Antibody Fv variants against an Amycolatopsis anti-sigma factor antagonist

The target was an anti-sigma factor antagonist from Amycolatopsis: MPQAFATRWTREGSEVVVTIAGEVDLTTAPRVREAVKDARDSVAPVALTTVILDLSEVEHLDSLGLAVLVETAAECHSAEQALALVCPTPVVTRPLEMTGLDGILTITASLEEAREAARKYLSGKA

The starting Fv, numbered sequentially along each chain, was: VH: QVQLVQSGAEVKKPGASVKVSCKASGYTFVSLAVNWMRQAPGQGLEWMGWIDEVRDKATYADKFQGRVTFTLDTSISTAYMELSRLRSDDTAVYYCARIDPAHTGFLYWGQGTLVTVSS VL: DVVMTQSPLSLPVTLGQPASISCRSSQSLDQLIPINFLHWYLQKPGQSPQLLIYLVSNRASGVPDRFSGSGSGTDFTLKISRVEAEDVGVYYCMQNLGLPPTFGQGTKLEIK

Here is the predicted structure of the unmutated complex.
């Protein structure tokens, strides 16, 4: 059964985790963008180091959802913040592969992997 | 600063293989995703494929499928491209390149490796 | 595969004069995602390509403001408002929406 669309985010020090569930499409993509903005704004820009988008409960991801992911990546990297995606399912990984975004975005299978990827990114900057 | 340093020029005979290395330095990226391009003398750029460390997956352009292999040695931050059964029309400068997420284009390029195939 | 067609292929320009390079794609670049993944590169003599303009109109770091890009869909343009000697080289447009990424044929800019 399709899960109702939902967003939530948590903050832990310099890290925010935005969790998205359900279908990301024309009507819901703006709400994903808003949730990411709210999460990032909850931490002073100089203090925010890590943004994780947890897409494990996403059941559909269309072109507008993909555009939000690209926008988020560009913003984070321009601000020298790590971005990692949790994408354990083909529902999310297949659209990313078909568009070549899997060569641009940091894609991981779990929250633990996303945190490790973020740490590697941040330590590489030092 | 991020740098991609490639192995030196090679001269090969038809039918041989060549292996070009591309070492990333400056700082460690989350994954060692590397794209390969080539440029025949006086010609434009041609994408050969890419390799993704995180998913341990290589994707090859159709033209090179079956003749090219990409590998990674993450312990030394080095990518490799091996092209087999070389022909004279494989004479080209081979480049490794990486996409920068903020730019979505190829921001970092190796210096290029000239491979000359002649009998 | 998306074919990228540049014109002109050879562009002799007088120092200080404007230059314009056209790039046309065989398919609309914003049909899968509403973002045009279209980039411009300069390959100076003896050098690797370097990114000039990304995502149609954004200058890469260190690129002078005399370079500008525009366009959408299938038609894209790179402009140089006043050509300088250091601008000599081959200009490529490139798209990387889906696979494979493809380049235009190149436009060789020379000072006449």

All structures and binding outcomes below were computed rather than measured.

The first design changed heavy-chain alanine 102 to asparagine, and its predicted binding was severely impaired. In the parent sequence, meaning the best design up to that point, this CDR-H3 alanine rested against His77 in a target helix. The variant could not be placed reliably on the target, so a poor fit for the polar amide can only be inferred.

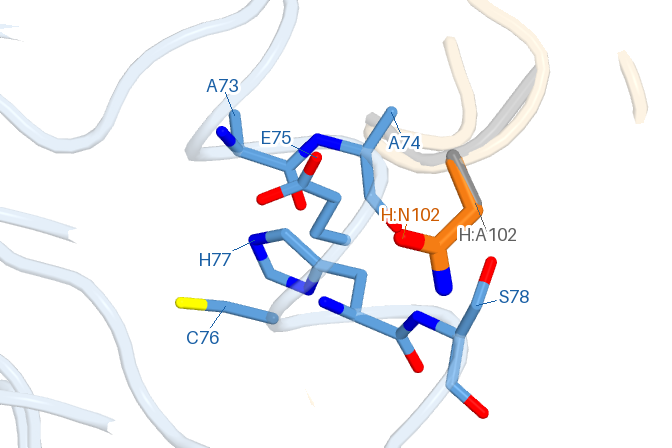
Heavy-chain alanine 102 (gray) to asparagine (orange), overlaid on the parent pose, with target residues Ala73 to Ser78 in blue. The close-ups each come from a single predicted structure, whose polar contacts are dashed; only those that persist from model to model count as bonds in the text.

As a result of changing light-chain proline 34 to leucine and light-chain asparagine 96 to aspartate, predicted affinity decreased sharply. Pro34 in CDR-L1 had lain against target Ser63, Leu64 and Ala67, whereas Asn96 in CDR-L3 had made no consistent contact. No dependable complex emerged, and either the loss of the rigid ring or the added charge could have been responsible.

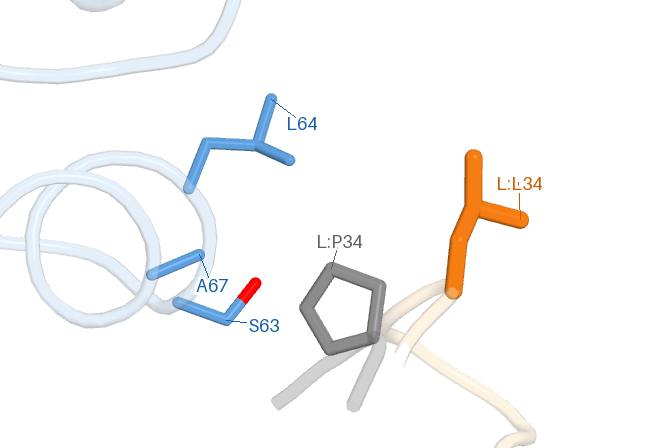
Light-chain proline 34 to leucine, overlaid on the parent pose, with target Ser63, Leu64 and Ala67.

The next design changed heavy-chain alanine 102 to valine, and computed affinity for the target improved. Alanine had reached only target His77, while valine also met Ala74 and Ser78. Elsewhere, heavy-chain Phe29, Arg55 and Pro101 gained contacts with target Tyr121, Ile107 and Ala73, respectively. Given the asparagine result, this helix face appeared to suit a little more bulk provided it was nonpolar. Val102 was carried forward.

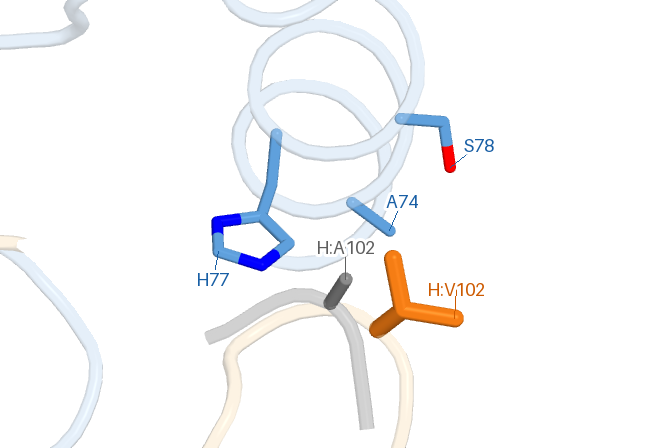
Heavy-chain alanine 102 to valine, with target Ala74, His77 and Ser78.

The complex formed after changing light-chain proline 34 to aspartate was predicted to be far looser than with the parent sequence. No credible binding arrangement remained. Because this replacement was made alone, it showed that the position was sensitive in its own right. Proline probably shaped the loop and offered target Ser63, Leu64 and Ala67 a nonpolar surface that a carboxylate could not supply.

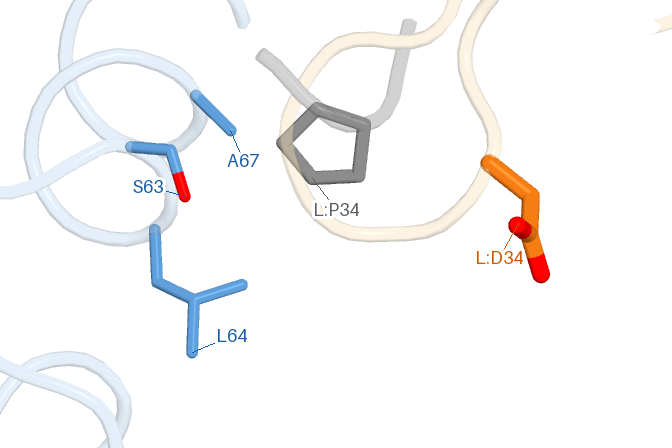
Light-chain proline 34 to aspartate, overlaid on the parent pose, with target Ser63, Leu64 and Ala67.

With heavy-chain threonine 28 changed to tyrosine and light-chain leucine 97 to valine, the binder was predicted to grip the target better. Thr28 in CDR-H1 had only grazed target Tyr121, Gly124 and Lys125. The longer, aromatic tyrosine lay against target His77 and formed a hydrogen bond to it. Light-chain residue 97 brushed target Thr99 both before and after. Heavy-chain Tyr27 also gained packing against target Gly124, while heavy-chain Ile99 lost its contact with target Ile104. The new tyrosine seemed the likelier contributor, but the replacements were not tested separately, and both entered the parent sequence.

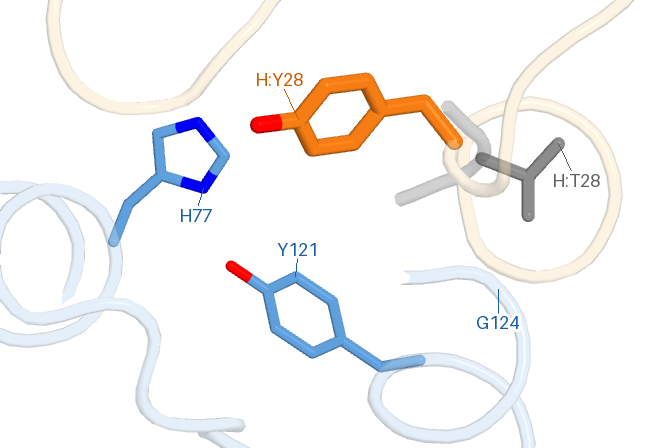
Heavy-chain threonine 28 to tyrosine, with target His77, Tyr121 and Gly124.

Changing heavy-chain aspartate 100 to lysine and light-chain leucine 99 to tryptophan gave what was expected to be a much worse binder. Asp100 in CDR-H3 had nestled against target His77 and hydrogen-bonded to it, and Leu99 in CDR-L3 had lightly touched target Glu97 and Met98. The variant's placement was uncertain, leaving both the charge reversal and the bulky indole as possible causes.

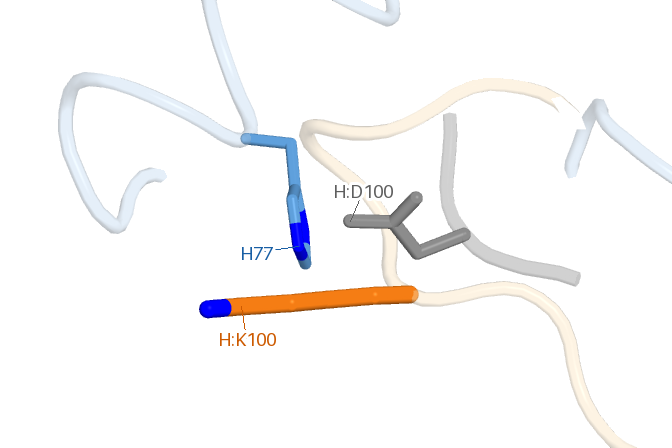
Heavy-chain aspartate 100 to lysine, overlaid on the parent pose, with target His77.

In modelled binding, the light-chain phenylalanine 37 to glycine variant was greatly impaired. The CDR-L1 ring had covered target Val70, and without it no reliable complex was obtained. Glycine presumably left this hydrophobic spot exposed and may also have made the loop more flexible.

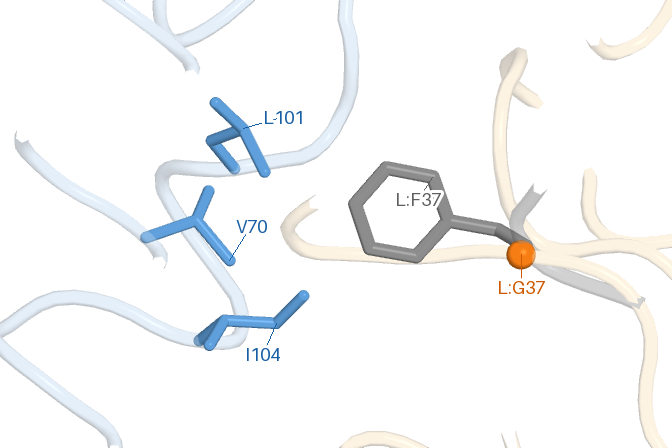
Light-chain phenylalanine 37 to glycine, overlaid on the parent pose, with target Val70, Leu101 and Ile104.

When heavy-chain arginine 55 was changed to asparagine and light-chain phenylalanine 37 to isoleucine, predicted affinity fell steeply. Arg55 in CDR-H2 had formed salt bridges with target Glu97 and Asp102 and leaned on Asp102 and Ile107. The short, neutral asparagine kept no lasting contact. Light-chain Ile37 merely skimmed target Leu101, in place of the ring's packing against Val70. New contacts from heavy-chain Tyr27 to target Ala126 and from heavy-chain Ile99 to target Ile104 evidently did not compensate, although the cost could not be divided between the replacements.

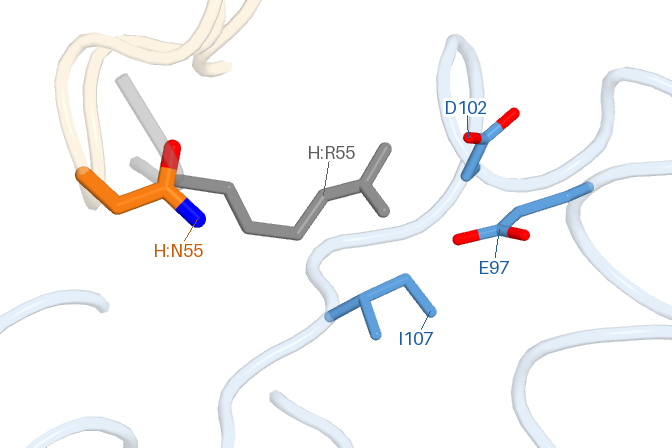
Heavy-chain arginine 55 to asparagine, with target Glu97, Asp102 and Ile107.

Another design changed heavy-chain lysine 57 to histidine and heavy-chain aspartate 100 to methionine, and computed affinity worsened greatly. Lys57 in CDR-H2 had formed a salt bridge with target Glu97, and Asp100 a hydrogen bond with target His77. The new contacts could not be established, but a mostly neutral histidine and a nonpolar methionine would be poor substitutes in those roles. Either or both may have mattered.

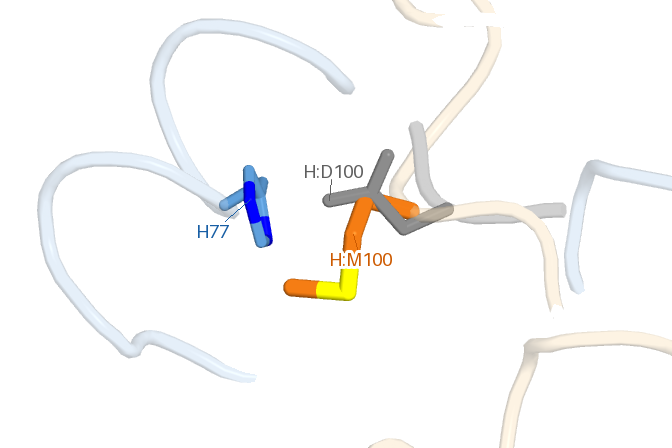
Heavy-chain aspartate 100 to methionine, with target His77.

The complex bearing heavy-chain tyrosine 27 to isoleucine and heavy-chain arginine 55 to lysine was predicted to be looser than with the parent sequence. Tyr27 in CDR-H1 had contacted target Tyr121, Gly124 and Lys125, with a hydrogen bond between its backbone and that of Gly124. Isoleucine scarcely reached Gly124. Heavy-chain Lys55 kept the positive charge yet lost both salt bridges and only grazed target Ile107. This suggested that arginine's longer reach and forked end helped it span the two acids, though the outcome reflected both replacements.

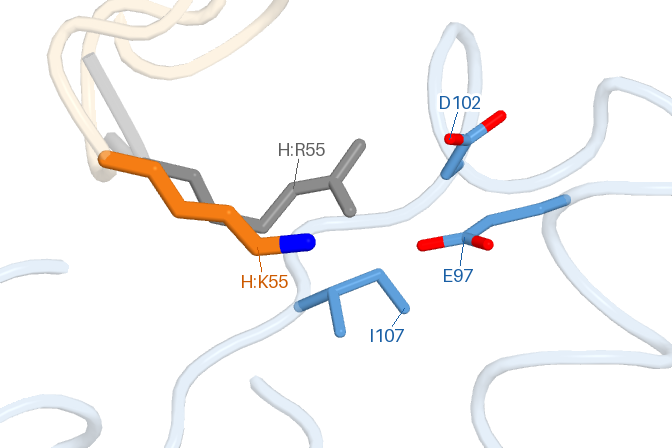
Heavy-chain arginine 55 to lysine, with target Glu97, Asp102 and Ile107.

With light-chain proline 34 and light-chain valine 97 both changed to tyrosine, the binder was expected to hold the target far less well. Pro34 had sat against target Ser63 and Ala67, and Val97 had made only glancing contact with target Thr99. No trustworthy pose was found. The result fitted a preference for proline at position 34, without excluding harm from the other tyrosine.

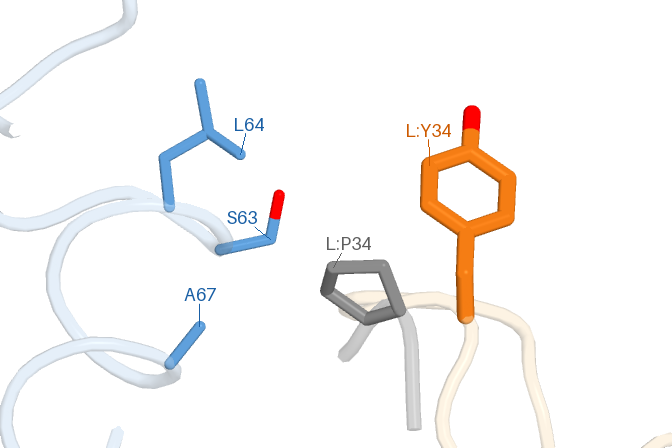
Light-chain proline 34 to tyrosine, with target Ser63, Leu64 and Ala67.

Changing heavy-chain serine 31 to arginine produced a much poorer predicted binder. This CDR-H1 serine had only brushed target Thr106 and Tyr121, and the variant had no well-defined pose, so the contacts did not explain the size of the loss. There may have been too little room for a long, charged side chain.

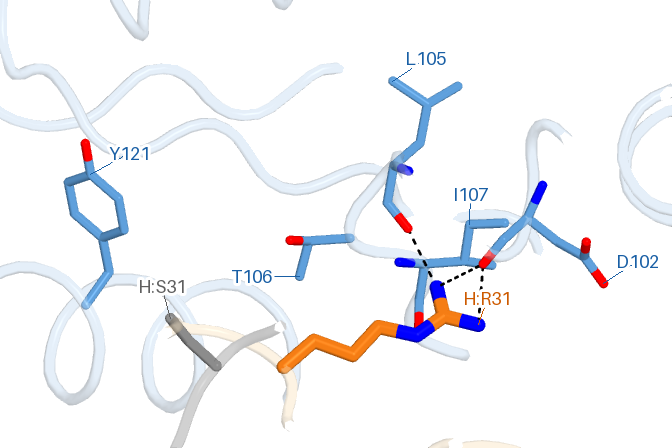
Heavy-chain serine 31 to arginine, with target Asp102, Leu105, Thr106, Ile107 and Tyr121.

Predicted binding of the heavy-chain threonine 104 to glutamine variant was strongly impaired. The CDR-H3 threonine had rested on target Ile104, and the variant could not be positioned with confidence. A short, branched residue with a methyl group plausibly suited that nonpolar neighbor better than a long, flexible amide.

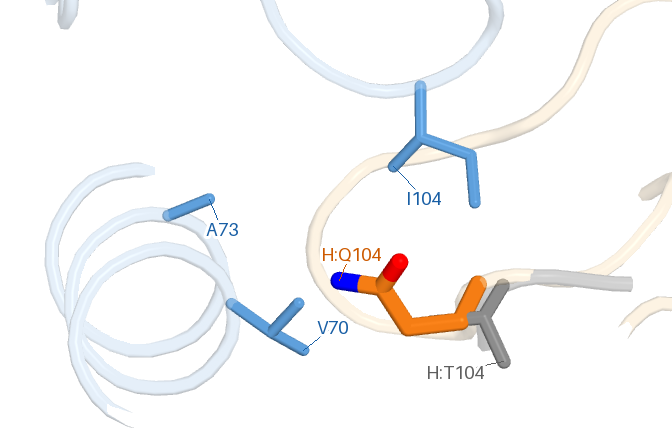
Heavy-chain threonine 104 to glutamine, with target Val70, Ala73 and Ile104.

As a result of changing heavy-chain leucine 32 to proline, predicted affinity increased greatly. Leucine had hardly touched target Thr106, whereas proline settled against it. Nearby, heavy-chain Ser31 gained a hydrogen bond to the backbone of target Ile104, and heavy-chain Phe29 reached target Glu80 and Leu122. Heavy-chain Arg55 lost its packing against target Asp102 but kept the salt bridge. The spread of gains along CDR-H1 suggested that proline held the loop in a better-fitting shape. The replacement was retained.

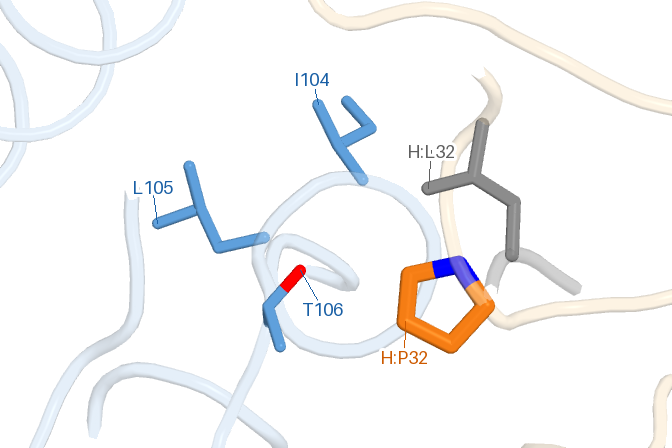
Heavy-chain leucine 32 to proline, with target Ile104, Leu105 and Thr106.

The best design overall combined heavy-chain Tyr28, Pro32 and Val102 with light-chain Val97. Its interface was modelled with confidence, and it was predicted to bind far better than the starting Fv. Its sequence was: VH: QVQLVQSGAEVKKPGASVKVSCKASGYYFVSPAVNWMRQAPGQGLEWMGWIDEVRDKATYADKFQGRVTFTLDTSISTAYMELSRLRSDDTAVYYCARIDPVHTGFLYWGQGTLVTVSS VL: DVVMTQSPLSLPVTLGQPASISCRSSQSLDQLIPINFLHWYLQKPGQSPQLLIYLVSNRASGVPDRFSGSGSGTDFTLKISRVEAEDVGVYYCMQNVGLPPTFGQGTKLEIK

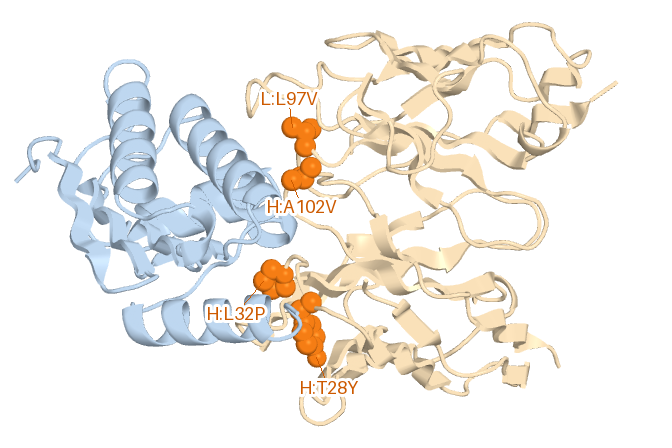
The whole final complex, with the target in pale blue, the binder in pale orange and side chains that differ from the start as orange spheres.

Overall, the predictions favored nonpolar side chains against the target's helices. In the light chain, these were Pro34 against target Ser63 and Ala67, and aromatic Phe37 against target Val70, Leu101 and Ile104. Light-chain Ile33 and Ile35 and heavy-chain Trp50 added packing but were never varied. In the heavy chain, the predictions favored branched Val102 against target Ala74 and His77, compact Thr104 against target Ile104, and small Ser31 followed by rigid Pro32 beside target Ile104 and Thr106.

Support for heavy-chain Arg55 and Lys57 at the acidic patch of target Glu97 and Asp102, heavy-chain Asp100 at target His77, and heavy-chain Tyr27 at target Gly124 came only from paired replacements. The same held for heavy-chain Tyr28, which was not among the final model's main contacts. The predictions argued against giving up those salt bridges and hydrogen bonds, and more directly against a negative charge at light-chain position 34, removal of the ring at light-chain position 37, polar amides at heavy-chain positions 102 and 104, and a long, charged side chain at heavy-chain position 31.